# Nanobody edits against a Tctex-type dynein light chain

Target, dynein light chain Tctex-type from Pythiaceae: MPHNTKDFDFPLLKSDVTQIVQETVLSTLEGNAYDHKKVNDWTTTVAASCVDDLQKLSMNFKYIVTCFVRQRKGAGLELHSSSYWDEKTDGACIVSWENPTMSVVVSVYGIAITSSS

Starting nanobody, numbered sequentially along the chain: QVQLVESGGGLVQAGDSLRLACAASGITSSPVAMGWFRQAPGKEREYIARILWRLGLTYYADSVKGRYTISRDNAKNTAYLQMNSLKPEDTANYYCAASREMYNYKTESGYDYWGQGTQVTVSS

Backbone model:
């Protein structure tokens, strides 16, 4: 059966993607202070768990998830990304979270899977 | 007022299955998440499973993964916990919990409402 074009519109998933990211960050990081010995495991867990949940949400997209965790020490940070994609179907969802000792940015990029041949 | 009522507990033998239900009443909108915890005598309350209500995504503690399944009936505002291959170590008072906000659902502080508990006893 043909799919609705809305099924391949990543921006329409923004609220669902935000919920997935927020839950994963909270369940992995809340209650923890920054710990340089654990941060690699935390970023790995957040990114992998998000990808797993996203594919359950929709298999119509390829996903890239990045997770940045930094110590809150007052230094500035500026993050930027640029994309060349289909503005009608592809998109990004950026979610920030912080506690007293760390700042977290999770970026989810969704690229619609097109049937081409 | 919001009330959570667990049911389905009882005495069973090792290897048996049980299905617990948790019905929410007095709620005007669906919860954001529901979860199950258990507490054996003399021990801390232990996280078991949770479900993100709108999305239906489910998560489990390692101690029960593969044996327990959480599910929901959205129309009845009811969560279920199917418990298979029960062991004497699963003996505990089982509590359901619900949250209307986004929290860390692996912790007790992640839930706003709690049921009274239902006892599950697994004999060897």
């Amino acid at each position: 059966m043909p799919h609705n074009t809305k099924d391949f519109d990543f921006p329409l998933l923004k609220s669902d993607v935000t919920q997935i990211v927020q839950e994963t960050v909270l369940s992995t990081l809340e209650g923890n202070a920054y710990d340089h010995k654990k941060v690699n495991d935390w970023t790995t867990t957040v990114a992998a768990s998000c990808v797993d949940d996203l594919q359950k949400l929709s298999m119509n997209f390829k996903y890239i998830v990045t997770c940045f965790v930094r110590q809150r020490k007052g230094a500035g940070l500026e993050l930027h990304s640029s994309s060349y994609w289909d503005e009608k179907t592809d998109g990004a969802c950026i979610v920030s979270w912080e506690n007293p000792t760390m700042s977290v940015v999770v970026s989810v990029y969704g690229i619609a899977i097109t049937s081409s041949s | 007022q919001v009330q959570l009522v667990e049911s389905g507990g009882g005495l069973v033998q090792a290897g048996d299955s049980l299905r617990l239900a948790c019905a929410a009443s007095g709620i005007t909108s669906s919860p954001v998440a529901m979860g199950w915890f258990r507490q054996a005598p003399g021990k801390e309350r232990e996280y078991i499973a949770r479900i993100l209500w709108r999305l239906g995504l489910t998560y489990y503690a390692d101690s029960v993964k593969g044996r327990y399944t959480i599910s929901r009936d959205n129309a009845k505002n009811t969560a279920y916990l199917q418990m298979n291959s029960l062991k004497p170590e699963d003996t505990a008072n089982y509590y359901c919990a619900a949250s209307r906000e986004m929290y860390n659902y692996k912790t007790e502080s992640g839930y706003d409402y709690w049921g009274q508990g239902t006892q599950v006893t697994v004999s060897s």

All structures and binding outcomes here are computed predictions, not laboratory measurements.

## 1. L52I

Is L52I estimated to strengthen, weaken or preserve binding?

Result: It weakens binding greatly, by this estimate. In the starting design, the initial template, CDR2 residue L52 rests against target E23. The variant cannot be placed reliably on the target, perhaps because isoleucine branches closer to the backbone and fits poorly.

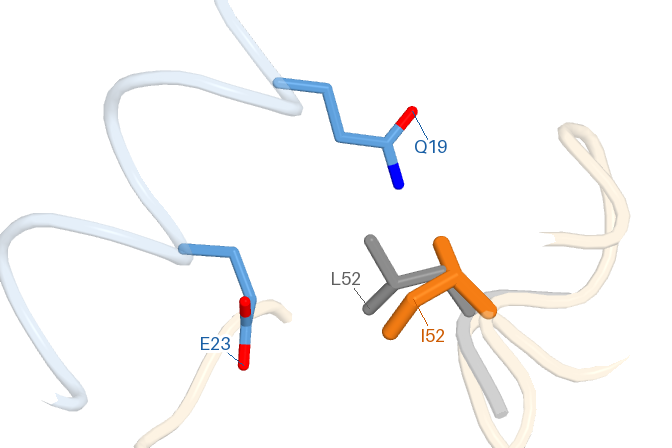
L52I near target Q19 and E23, with the old side chain gray, the new one orange and target residues blue. Throughout, dashed lines are the polar contacts of just the one model drawn; the discussion ignores those that don't recur across predictions.

## 2. Y59H

What happens to predicted binding in the Y59H variant?

Result: It likely drops sharply. The template's Y59, in CDR2, lies against target D53 and hydrogen-bonds to it. The shorter histidine may not reach that carboxylate, though the modelled complex is too uncertain to tell.

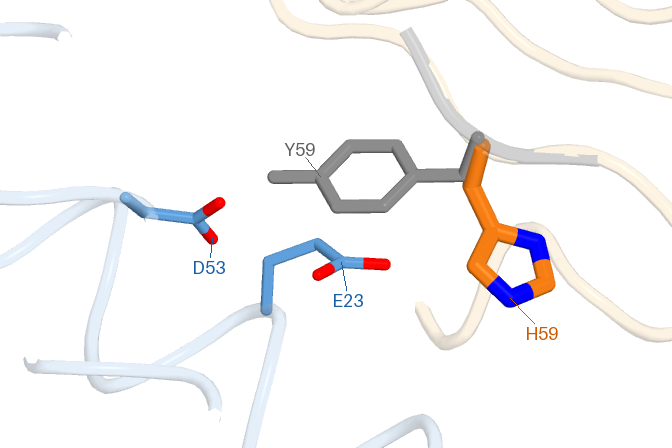
Y59H overlaid on the template's pose, beside target E23 and D53.

## 3. R54S/M102T/Y103R

Is R54S/M102T/Y103R expected to hurt binding?

Result: No, it is predicted to be essentially neutral, and the template stays. In CDR2, S54 gives up arginine's salt bridge to target D16 and hydrogen bond to Q19. In CDR3, T102 meets target Q22 and E23 where methionine meets Q19 and E23, and position 103 still only grazes the surface.

Elsewhere, binder N104 gains contact with target S27, while binder L52 and L55 lose their packing against E23 and Q19, respectively. Gains and losses may cancel.

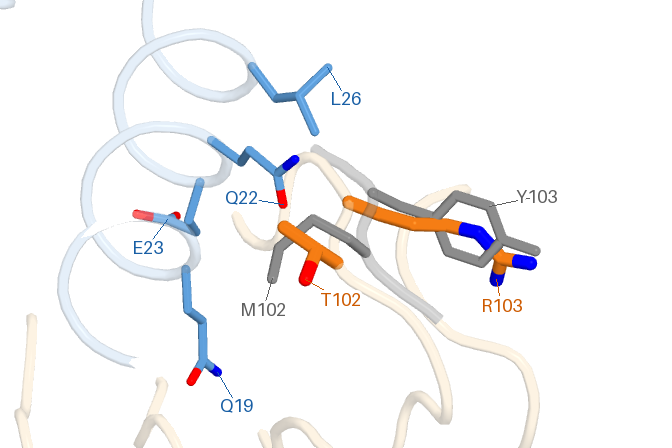
M102T and Y103R with target Q19, Q22, E23 and L26.

## 4. R50N

With R50N, is modelled binding tightened or loosened?

Result: Much loosened, by the look of the prediction. The template's R50, in CDR2, forms a salt bridge with target E23. Asparagine is short and neutral, which plausibly explains why no convincing complex emerges.

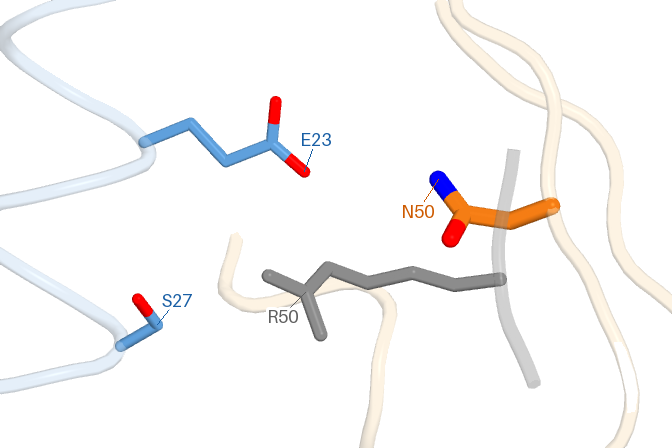
R50N with target E23 and S27.

## 5. L55S/Y105L/S109E

Would L55S/Y105L/S109E be predicted to mature affinity?

Result: No, it severely erodes computed affinity. In the template, L55 lies across target D16, Q19 and I20, binder Y105 leans on target E23, and binder S109 makes no lasting contact. The variant has no dependable placement. Lost packing may be responsible, but no single edit can be blamed.

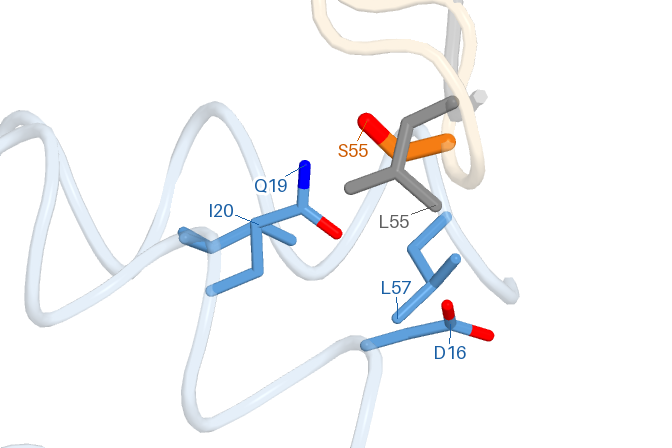
L55S with target D16, Q19, I20 and L57.

## 6. L57E

Does L57E, at best estimate, strengthen, weaken or preserve binding?

Result: It weakens predicted binding greatly. Binder L57, in CDR2, nestles among target I20, D53 and K56, spanning two helices. The variant's position is unresolved, but a carboxylate would probably be unwelcome beside nonpolar I20 and acidic D53, even with K56 nearby.

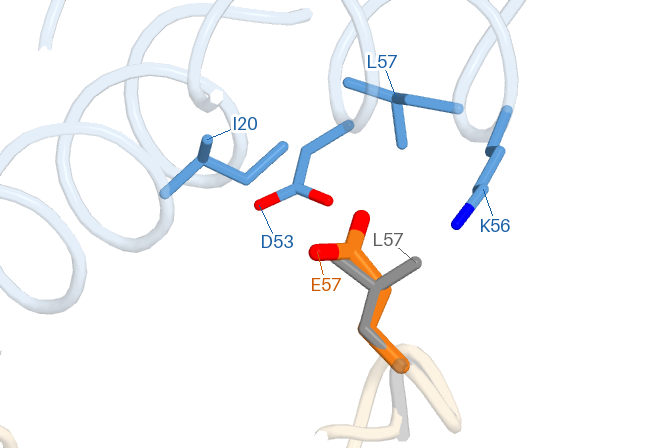
L57E overlaid on the template's pose, with target I20, D53, K56 and L57.

## 7. L52R

What happens to computed binding with L52R?

Result: It likely goes down. Leucine's packing against target E23 gives way to glancing contacts with Q19, I20 and E23, with no salt bridge. Binder R54 and L55 both lose their hold on target Q19, although binder N104 picks up S27. The long arginine seems to disturb its neighbours without making use of its charge.

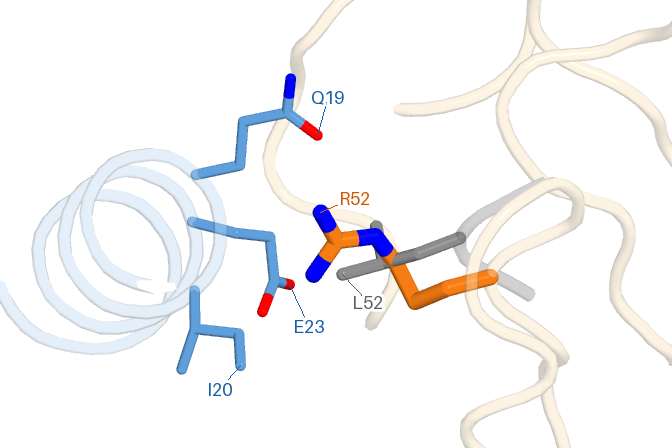
L52R with target Q19, I20 and E23.

## 8. L52P/L55E/Y103N

Is L52P/L55E/Y103N predicted to hurt binding?

Result: Yes, modelled binding suffers badly. The edits replace two packing leucines and a tyrosine that brushes target L26, and no clear binding mode remains. Proline might distort CDR2, and glutamate might repel target D16, but these effects cannot be separated.

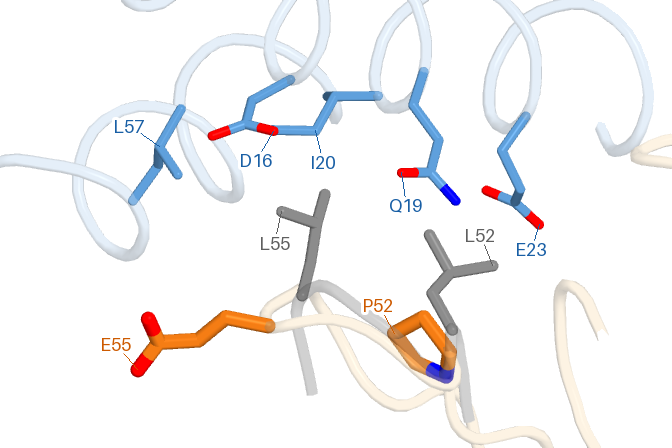
L55E and L52P overlaid on the template's pose, with target D16, Q19, I20 and E23.

## 9. V32P/L52V/Y103R

Does V32P/L52V/Y103R tighten or loosen predicted binding?

Result: It loosens it drastically, going by the prediction. In the template, V32 of CDR1 and Y103 only skim target Q19 and L26, respectively, while L52 sits on target E23. The variant's contacts are uncertain. Valine branches like the isoleucine of variant 1, making it a suspect, though proline could also matter.

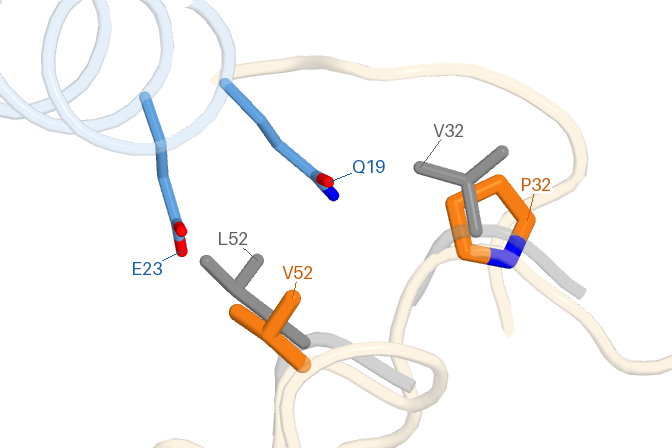
L52V and V32P with target Q19 and E23.

## 10. L55I

Would L55I count as an affinity-maturing edit?

Result: No, predicted affinity stays about flat, and the template keeps leucine. Isoleucine touches the same target residues, D16, Q19 and I20, suggesting that binder position 55 is less sensitive to shape than 52.

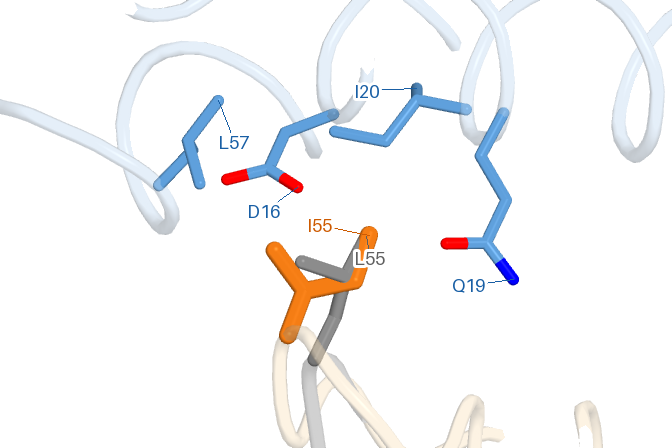
L55I with target D16, Q19, I20 and L57.

## 11. L52Y

Should L52Y be expected to strengthen, weaken or preserve binding?

Result: It weakens binding heavily, by this estimate. The variant finds no well-defined fit, so the ring may be too bulky for the space leucine occupies against target E23.

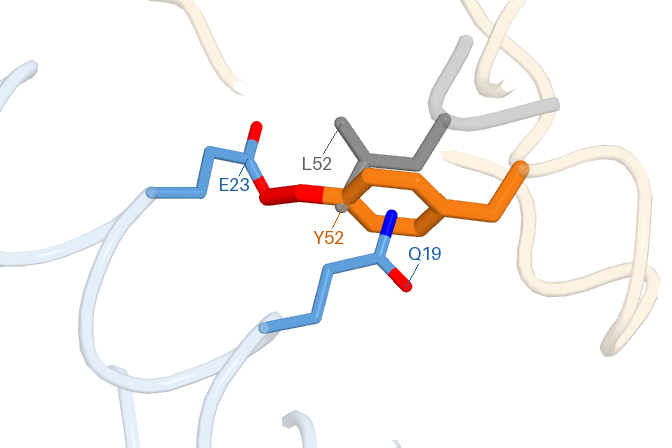
L52Y with target Q19 and E23.

## 12. Y103L/N104H/K106H

What becomes of modelled binding in the Y103L/N104H/K106H variant?

Result: It likely falls steeply. The template's N104 hydrogen-bonds to the backbone of target L26 and rests against L26 and E30, whereas binder Y103 and K106 make only faint contact. Losing N104 is thus a plausible cause, but that edit is not isolated and the new contacts are unknown.

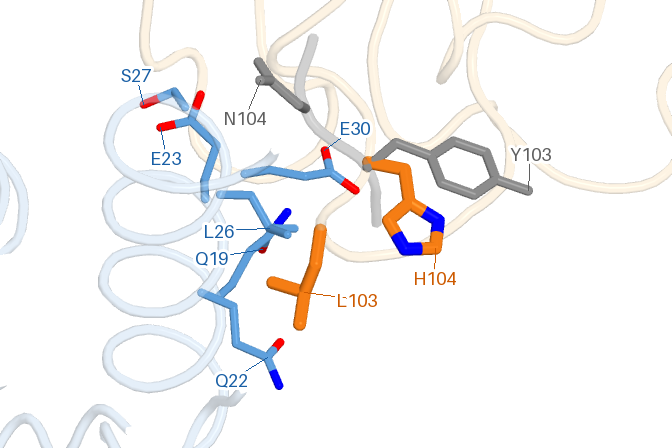
N104H and Y103L overlaid on the template's pose, near target E23, L26, S27 and E30.

## 13. R54S/L55A/Y103N

Is R54S/L55A/Y103N expected to hurt binding?

Result: No, it is predicted to help, and this variant becomes the template. Binder S54 hydrogen-bonds to target D16, replacing arginine's links to D16 and Q19. Binder A55 keeps only the D16 contact, and N103 lightly brushes target E23, L26 and E30.

Target Q19 now hydrogen-bonds to the backbone of binder V32 and meets L52, while binder N104 gains target S27. Binder L52 and M102 stop packing against E23. Smaller side chains may let the loops settle differently, though no one edit earns the credit.

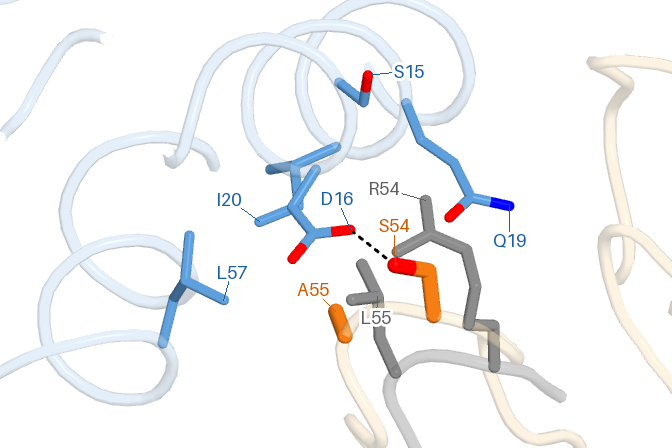
L55A and R54S with target S15, D16, Q19, I20 and L57.

## 14. Y59R

With Y59R, is computed binding tightened or loosened?

Result: Tightened, according to the prediction, and the edit joins the template. Where tyrosine hydrogen-bonds to target D53, arginine forms salt bridges with E23 and D53 and a hydrogen bond to T24. Binder R50 also gains a bridge to D53 and packing against E23. Binder M102 trades target Q19 for L26, and A55 loses target D16.

Unlike histidine in variant 2, arginine is long and reliably charged, which probably suits this acidic patch.

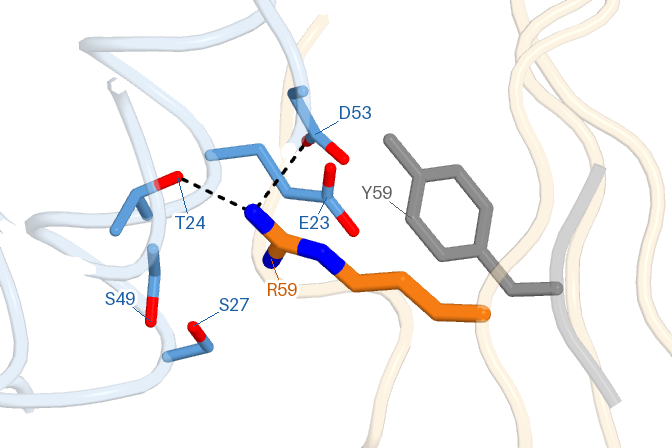
Y59R with target E23, T24, S27, S49 and D53.

## 15. M102T

Would M102T be considered affinity-maturing?

Result: Yes, it raises predicted affinity and is carried forward. The template's methionine lies against target Q22 and L26, while threonine fits against Q19, Q22 and E23. Binder K106 loses its packing with target S27.

A compact polar side chain may match this polar stretch of helix better. The same edit is part of neutral variant 3, so its benefit may depend on the surrounding residues.

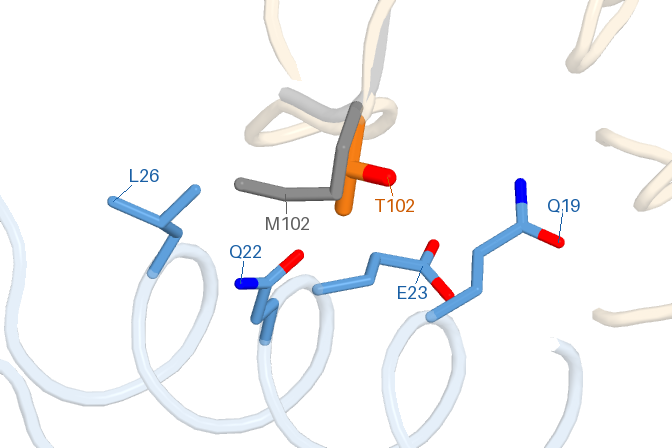
M102T with target Q19, Q22, E23 and L26.

## 16. R59N/T102R/N104Q

Is R59N/T102R/N104Q estimated to strengthen, weaken or preserve binding?

Result: It weakens binding greatly, by this estimate, and the template stands. The edits replace binder R59, which holds target T24 and D53; T102, which fits against the helix; and N104, which touches target L26 and S27 and hydrogen-bonds to E30. Lost charge and added bulk could both contribute, but there is no trustworthy complex to decide from.

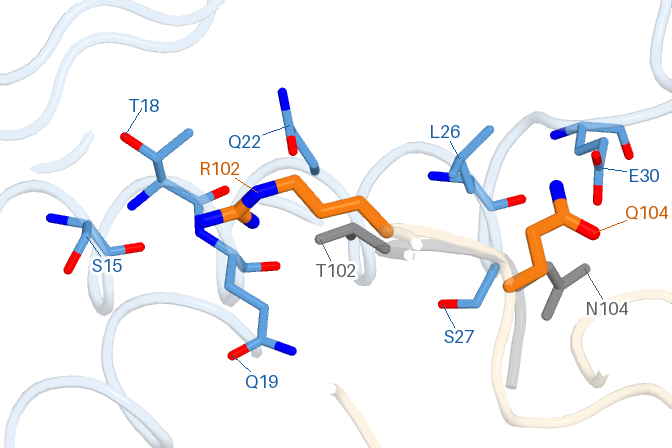
T102R and N104Q overlaid on the template's pose, near target Q19, Q22, L26, S27 and E30.

## What the target wants

The best design is variant 15, which carries R54S/L55A/Y59R/M102T/Y103N and is predicted to bind far better than the start.

Its sequence: QVQLVESGGGLVQAGDSLRLACAASGITSSPVAMGWFRQAPGKEREYIARILWSAGLTRYADSVKGRYTISRDNAKNTAYLQMNSLKPEDTANYYCAASRETNNYKTESGYDYWGQGTQVTVSS

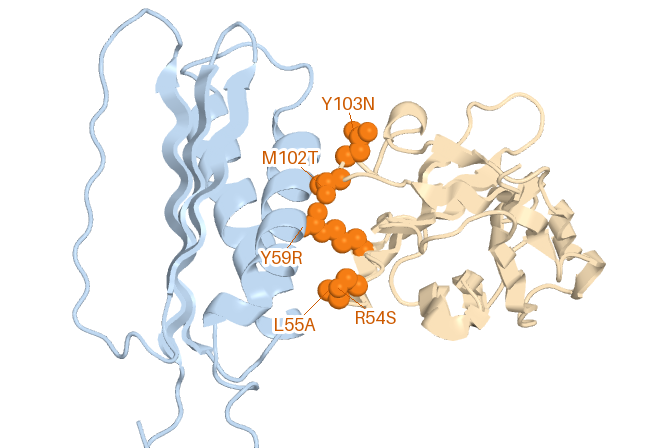
The final complex, with the target pale blue, the binder pale orange and side chains that differ from the start as orange spheres.

The predictions favor arginines at binder positions 50 and 59, facing the acidic patch of target E23 and D53. They favor leucine at 52, against target Q19, and at 57, beside target I20. Small residues at 54 and 55, next to target D16, do well in combination with binder N103. In CDR3, they favor compact T102 against target Q19, Q22 and E23, with N104 retained to hydrogen-bond to target E30 and Y105 to cover E23.

They argue against isoleucine, arginine or tyrosine at binder position 52, asparagine at 50, histidine at 59 and an acidic side chain at 57. Loop prolines and replacements of N104 or Y105 also look risky, although these appear only alongside other edits.